Client: Which surface of the target does this nanobody cover?
The target is a DUF7709 domain-containing protein: MTVITGSTELSEINQKVVQDGEILPQVKLKDGSRVQTGTVATMLHNINLYNTGVRGEVEDELILAIPTLFKVGMFELFSVDEWIQGDNLGRRFVGEKAKAFLESQA
The starting nanobody is: DVQLVESGGGLVQAGGSLRLSCAASGFFVALYDMYWGRQAPGKGREWVSDIKWSKNKTYYASSVKGRFTISRDNAKNTLYLQMNNLKPEDTALYYCVKGGVSGTSRPEVWGQGTQVTVSS

Predicted complex (target, then binder):
């Protein structure tokens, strides 16, 4: 049973959205933190799975992406409250977890 | 690696109090449902309490309601169980569990536990 933790596991998870042999590097931001490429694409893929009723690892993978989504400015462009709006269940799941993450860091 | 390490157990007289801690690593406790369970000698595992990631709602088994309080400290990434007015029947190995948000086939992770022994 695979335990998903940290950016190393995010690299493996993100391989699900690229062809075999594609390189998904980590990049270092100007503040010195590292982010795993492919994370937004994988999140969109997992939201689609979530919306079809898939649960379990998909939920953990969506949660794992959230710190990176904050680092790359996703929730500055679209606020967490905007993500919660409407009837898209997977988007709402991400928004609610992002809001909880933000509050846990305050 | 997801890891849960319980501490704070011990020997206490009936009527006493203990505070259990569960230090988590590899995930944020704020983002998951978290549980305390226990296993008394010769018995199966028993759910004790949980705290939901959303809105911090807390729930308790009828046998501990009003005596035990579940909480978490997100800055320390730690789950707590405050146990007051302890009784001999509370004697058990107490363990914390990382839950999820829904679904079947989702992995659950639990710690090795911390022993609580309540003398009469």
């Amino acid at each position: 049973m695979t335990v998903i933790t940290g950016s190393t596991e995010l690299s493996e998870i993100n391989q699900k959205v690229v062809q075999d042999g594609e390189i998904l590097p980590q990049v270092k931001l100007k503040d010195g933190s590292r982010v795993q490429t492919g994370t937004v694409a994988t999140m969109l893929h997992n939201i689609n799975l979530y919306n079809t009723g898939v649960r379990g690892e998909v939920e953990d993978e969506l949660i794992l992406a959230i710190p990176t989504l904050f680092k790359v400015g996703m929730f500055e462009l679209f606020s967490v409250d905007e993500w919660i709006q409407g009837d898209n269940l997977g988007r709402r799941f991400v928004g609610e977890k992002a809001k909880a993450f933000l509050e846990s860091q305050a | 690696d997801v890891q849960l390490v319980e501490s704070g157990g011990g020997l206490v007289q009936a009527g006493g109090s203990l505070r259990l801690s569960c230090a988590a690593s590899g995930f944020f406790v704020a983002l998951y449902d978290m549980y305390w369970g226990r296993q008394a000698p010769g018995k199966g595992r028993e759910w004790v309490s949980d705290i939901k990631w959303s809105k911090n709602k807390t729930y308790y088994a009828s046998s501990v309601k009003g005596r035990f309080t579940i909480s978490r400290d997100n800055a320390k990434n730690t789950l707590y169980l405050q146990m007051n007015n302890l009784k001999p029947e509370d004697t058990a190995l107490y363990y914390c569990v990382k839950g999820g948000v829904s679904g079947t086939s989702r992995p659950e992770v639990w710690g090795q536990g911390t022993q609580v022994t309540v003398s009469s």

Consultant: It covers a mostly helical face, where the target's hydrophobic I63, F93, A100 and F101 lie among charged E59, D60, E96 and K97. All structures and binding effects here are inferred by computation, not observed. Numbering is sequential along each chain and follows no antibody scheme. Each step edits the best design so far, called the parent.

Client: What would you expect L to T at position 31, with Y to W at position 32, to do to binding?

Consultant: Probably weaken it, by the prediction. In CDR1, L31 packs against the target's I63, K97, A100 and F101, while Y32 touches target I63 and hydrogen-bonds to D60. The variant cannot be placed reliably. Threonine offers less hydrophobic surface and tryptophan lacks the hydroxyl, so either could be responsible. Neither is kept.

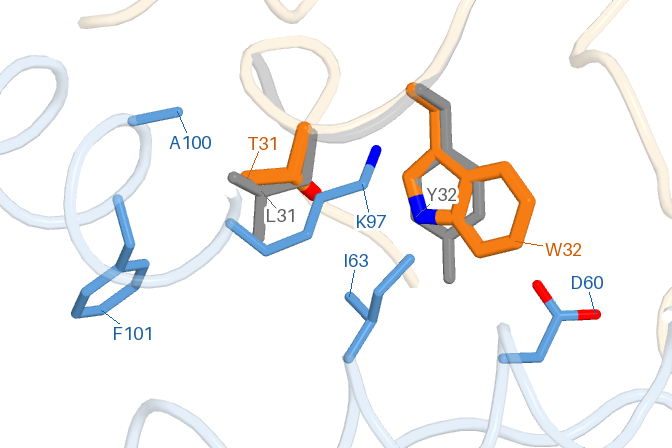
L to T at position 31 and Y to W at position 32, overlaid on the parent's pose, with old side chains gray, new ones orange and target residues, including D60, I63 and F101, blue. Each close-up shows one of several predicted models, with close polar atoms joined by dashes; a bond that most other predictions lack is treated as absent in the text.

Client: How does E to D at position 108 affect recognition of the target?

Consultant: Predicted recognition looks essentially the same, so the parent stays. E108 in CDR3 has no stable contact. The pose shifts, and the shorter aspartate sits near the target's D60, a like charge that offers no attraction.

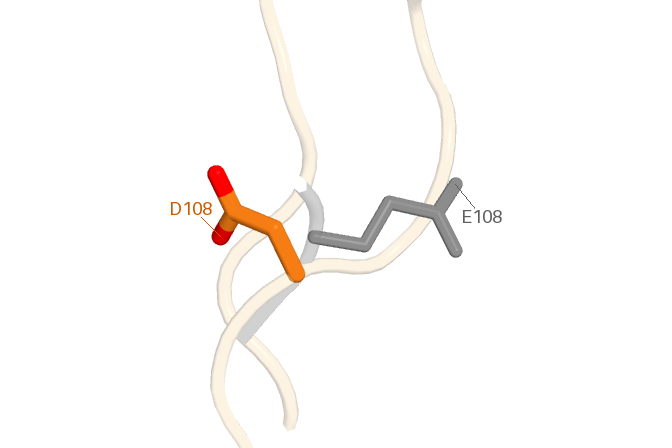
E to D at position 108, with no target residue near enough to draw.

Client: Should F to L at position 28 go into affinity maturation?

Consultant: Optional; modelled binding seems unaffected, and it is not carried forward. Both side chains rest against the target's F101, suggesting that this CDR1 contact does not need an aromatic ring.

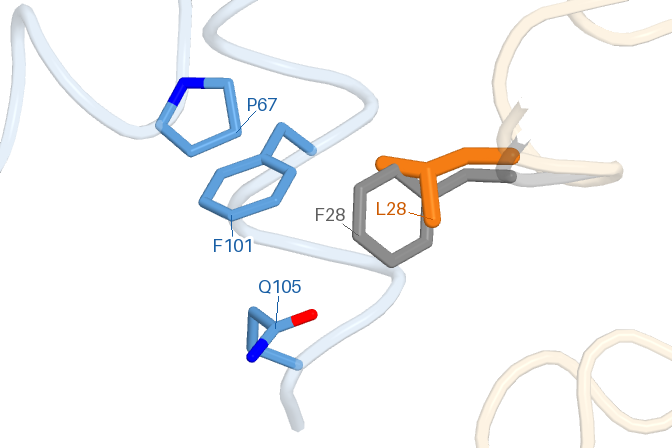
F to L at position 28, beside target P67, F101 and Q105.

Client: Up, down or flat: where does binding go with F to R at position 28 and V to I at position 101?

Consultant: Down, in the prediction, so both are dropped. The parent's F28 meets target F101, and its V101, in CDR3, meets target E59 and F93. No dependable pose emerges afterward. Arginine may suit the hydrophobic patch poorly, or isoleucine may crowd its neighbors; the pair leaves that open.

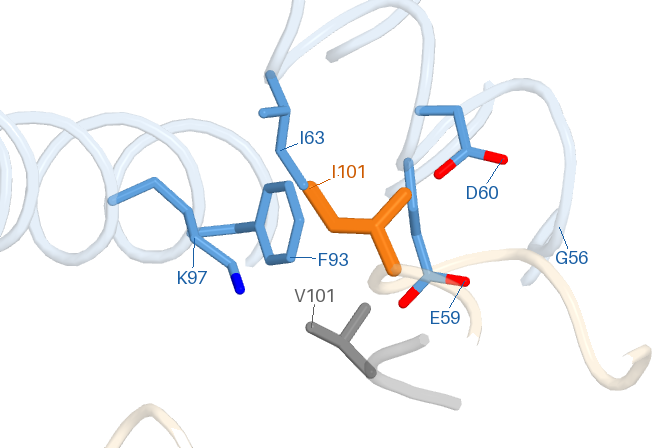
V to I at position 101, overlaid on the parent's pose near target E59, F93 and K97.

Client: For my report, what is the expected effect of W to Y at position 53 with P to I at position 107?

Consultant: They are expected to diminish binding, and the parent stands. W53 in CDR2 lies against the target's E96, K97 and A100, whereas P107 in CDR3 has no lasting contact. The variant's placement is uncertain. A smaller ring may cover that helix less well, though replacing proline could also alter CDR3.

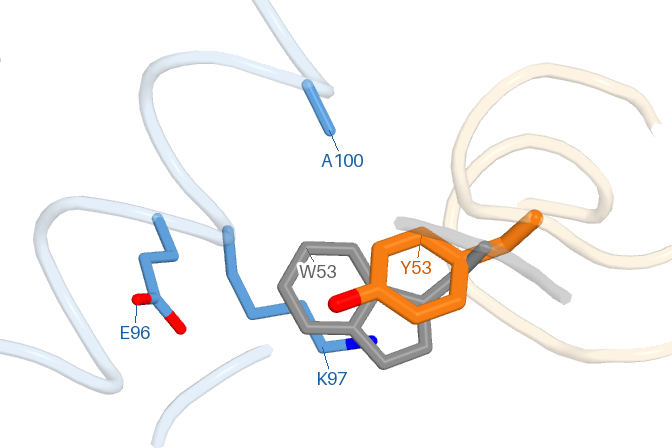
W to Y at position 53, beside target E96, K97 and A100.

Client: What would V to P at position 101 do to binding strength?

Consultant: Probably strengthen it, according to the prediction, and this becomes the parent. Valine touches target E59 and F93; proline keeps E59, gives up F93 and gains a backbone hydrogen bond to target K97. The pose shifts, bringing binder F28 against target I4 and binder E108 near the like-charged D60. Proline's rigid ring may hold CDR3 in a shape that favors the new bond.

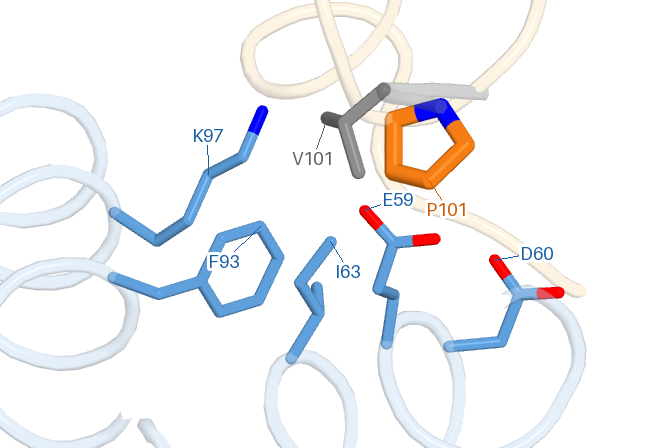
V to P at position 101, near target E59, F93 and K97.

Client: How is recognition affected by F to I at position 28 with P to Y at position 107?

Consultant: Predicted recognition improves, and both edits enter the parent. I28 touches the target's I4, P67 and F101, just as phenylalanine does, and binder position 107 still has no consistent partner. The contacts do not explain the gain or show which edit supplies it.

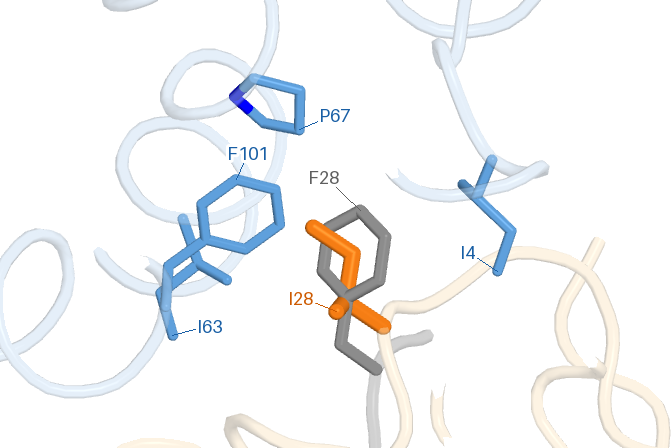
F to I at position 28, among target I4, I63, P67 and F101.

Client: Should K to H at position 98 go into affinity maturation?

Consultant: No; it is predicted to undermine binding severely. K98 in CDR3 only grazes the target's D60, and histidine makes no regular contact. So small a change hardly explains the loss, although lysine's positive charge may matter near this acidic patch, or it may support the loop.

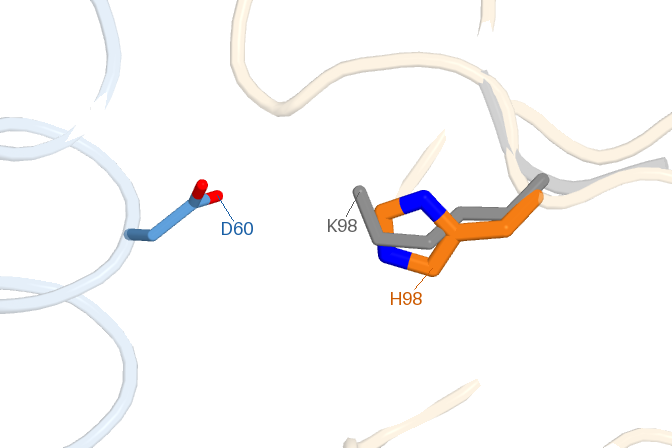
K to H at position 98, near target D60.

Client: Up, down or flat for L to M at position 31 with K to Y at position 98?

Consultant: Far down, as computed, so neither is kept. The parent's L31 nestles against target I63, A100 and F101, and its K98 brushes target D60. The variant has no trustworthy pose. Losing lysine may suffice, given the histidine result, but flexible methionine could also fit less well.

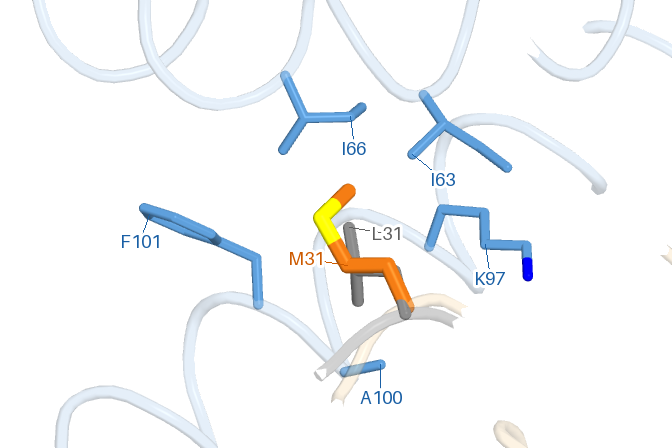
L to M at position 31, near target I63, K97, A100 and F101.

Client: What effect should I report for G to K at position 26 with A to M at position 30?

Consultant: They are expected to enhance binding, and both join the parent. In CDR1, G26 scarcely reaches target E9, while lysine packs against it and forms a salt bridge. A30 just skims target S104, while methionine lies against both S104 and F101. Binder I28 loses target F101, and binder L31 loses target A100. The longer side chains plausibly repay those losses, but their shares cannot be separated.

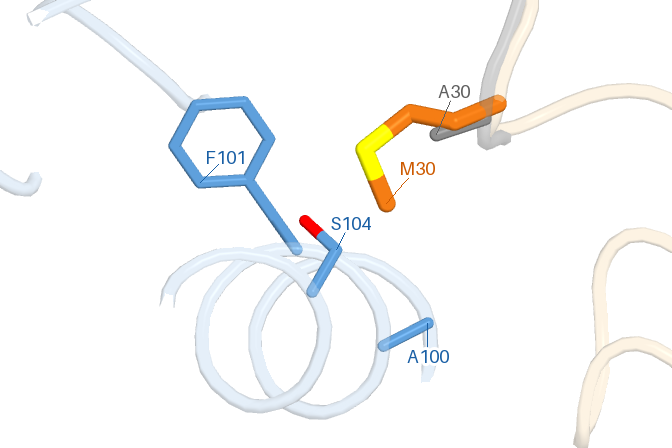
A to M at position 30, beside target A100, F101 and S104.

Client: What would you expect N to G at position 56 to do to binding?

Consultant: Probably nothing, on this prediction, so the parent is unchanged. Neither residue at this CDR2 position engages the target. Binder M30 picks up target A100 without evident benefit.

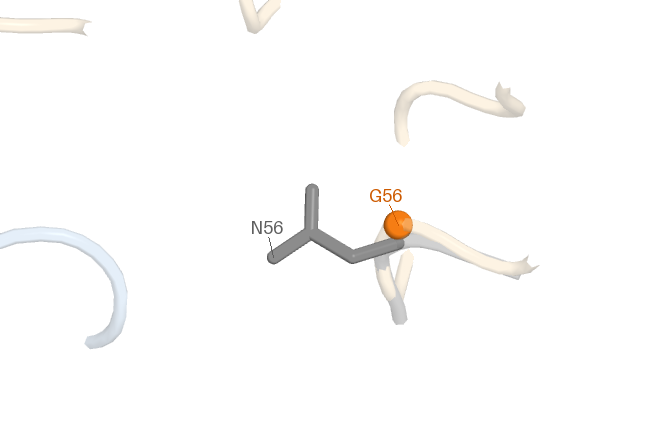
N to G at position 56, with no target residue within drawing range.

Client: How does recognition respond to N to G at position 56 together with G to L at position 99?

Consultant: Modelled recognition suffers, and the pair is discarded. Neither position holds a target contact before or after. Elsewhere, binder K98 gains a salt bridge to target D60, binder Y107 meets target G56, and binder E108 is no longer near D60. These seemingly helpful changes do not explain the loss. Since the position 56 edit is neutral alone, leucine is the likelier cause, perhaps because CDR3 needs glycine's small size or flexibility.

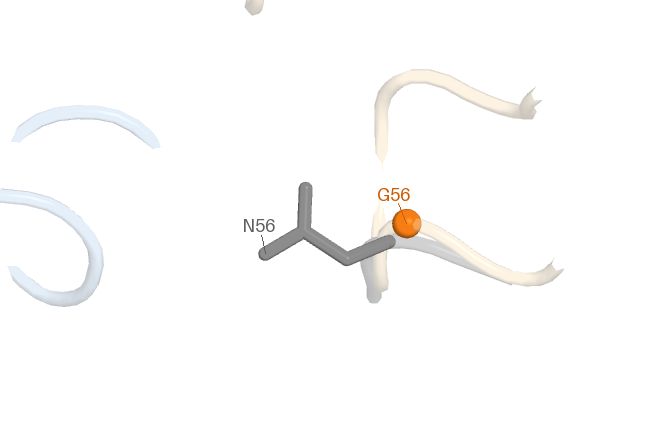
N to G at position 56 in the paired variant, with no target residue close enough to show.

Client: Should K to G at position 55 and T to D at position 104 go into affinity maturation?

Consultant: Optional; predicted binding seems unaffected, and the parent stays. These CDR2 and CDR3 positions have no steady partner in either design. Binder K98 bridges to target D60, binder Y107 touches target G56 and binder E108 leaves D60, while binder K26 loses its salt bridge to target E9. Those changes may cancel or simply matter little.

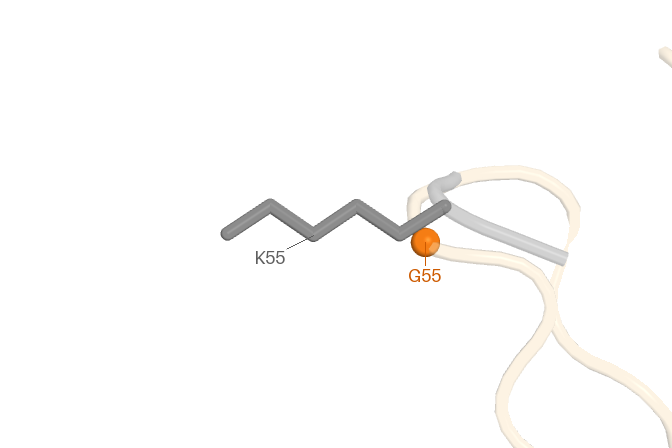
K to G at position 55, with no target residue near enough to appear.

Client: Up, down or flat for L to V at position 31?

Consultant: Sharply down, in the prediction, so leucine stays. L31 contacts the target's I63, K97 and F101 and makes a backbone hydrogen bond to K97. With valine, no convincing pose is found. Hydrophobicity alone appears insufficient: valine is shorter and branches nearer the backbone, so it probably cannot fill the same space.

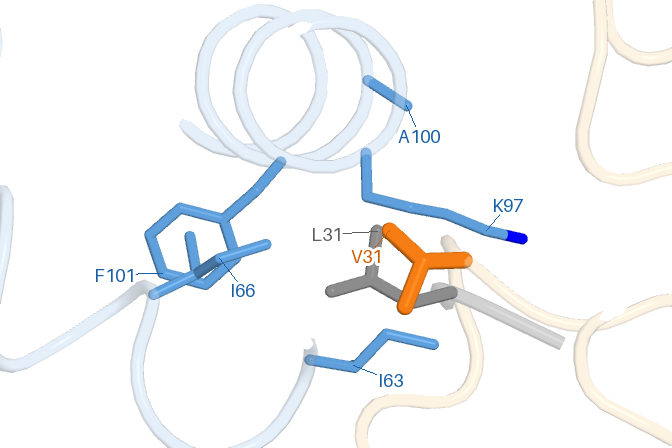
L to V at position 31, near target I63, I66, K97 and F101.

Client: What is the expected effect of I to Y at position 28 with Y to N at position 32?

Consultant: They are expected to diminish binding greatly, and neither is adopted. The parent's I28 sits against target I63 and P67, and its Y32 touches I63 while hydrogen-bonding to target D60. The variant's pose is unresolved. Tyrosine may be too bulky or polar at 28, or asparagine too short at 32.

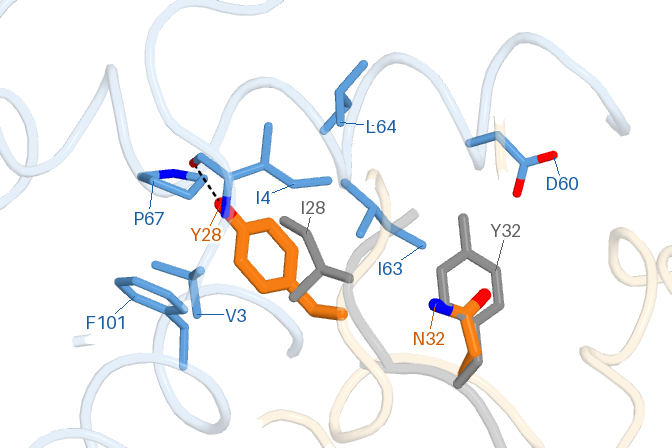
I to Y at position 28 and Y to N at position 32, near target D60, I63 and P67.

Client: What would K to A at position 57 with T to D at position 104 do to binding?

Consultant: Probably nothing, as modelled, so they are left out. Neither the CDR2 nor the CDR3 position holds onto the target, before or after. Binder M30, K98 and Y107 gain contacts with target A100, D60 and G56 respectively, and binder E108 leaves D60. Added contacts alone evidently do not guarantee a predicted gain.

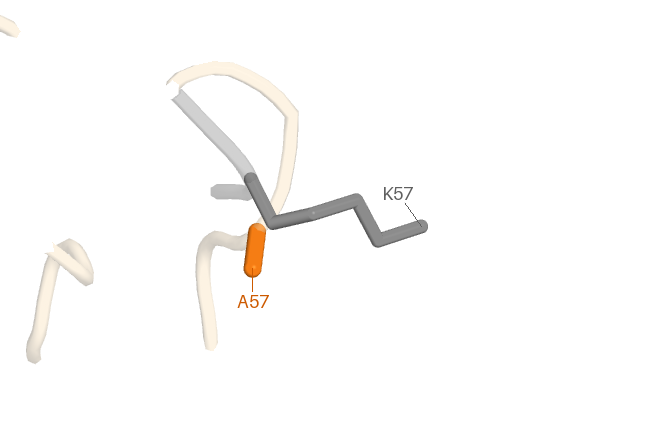
K to A at position 57, with no target residue close enough to draw.

Client: Which design is best overall?

Consultant: It combines G to K at position 26, F to I at position 28, A to M at position 30, V to P at position 101 and P to Y at position 107. Its predicted binding is far better than the start's, with moderate confidence in the interface.
Its sequence is: DVQLVESGGGLVQAGGSLRLSCAASKFIVMLYDMYWGRQAPGKGREWVSDIKWSKNKTYYASSVKGRFTISRDNAKNTLYLQMNNLKPEDTALYYCVKGGPSGTSRYEVWGQGTQVTVSS

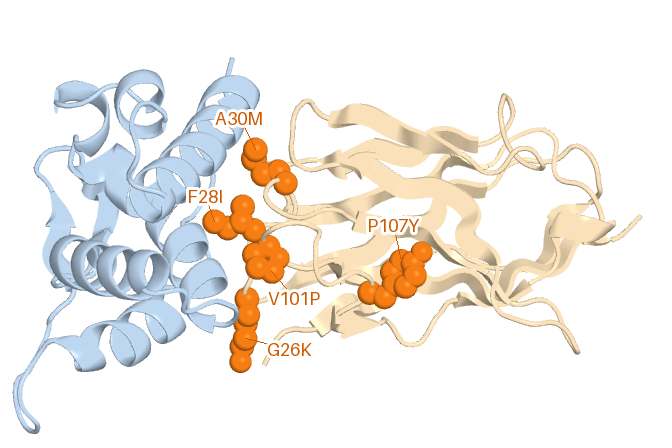
The final complex, with the target pale blue, the binder pale orange and side chains that differ from the start as orange spheres.

Client: What does this target want from a binder?

Consultant: The predictions favor a hydrophobic CDR1 over the target's I63, P67 and F101, with leucine at 31, a nonpolar residue such as isoleucine at 28 and methionine at 30. Around that, binder K26 pairs with target E9, binder Y32 hydrogen-bonds to target D60, and binder W53 covers target E96, K97 and A100. Support for positions 26, 30, 32 and 53 comes only from paired edits.

In CDR3 they favor proline at 101, with its backbone bond to target K97, and keeping K98 and probably G99 despite their scant contact. They argue against shortening L31 or replacing K98 with a ring and, less certainly, against charged or polar groups at 28 and trading away Y32 or W53.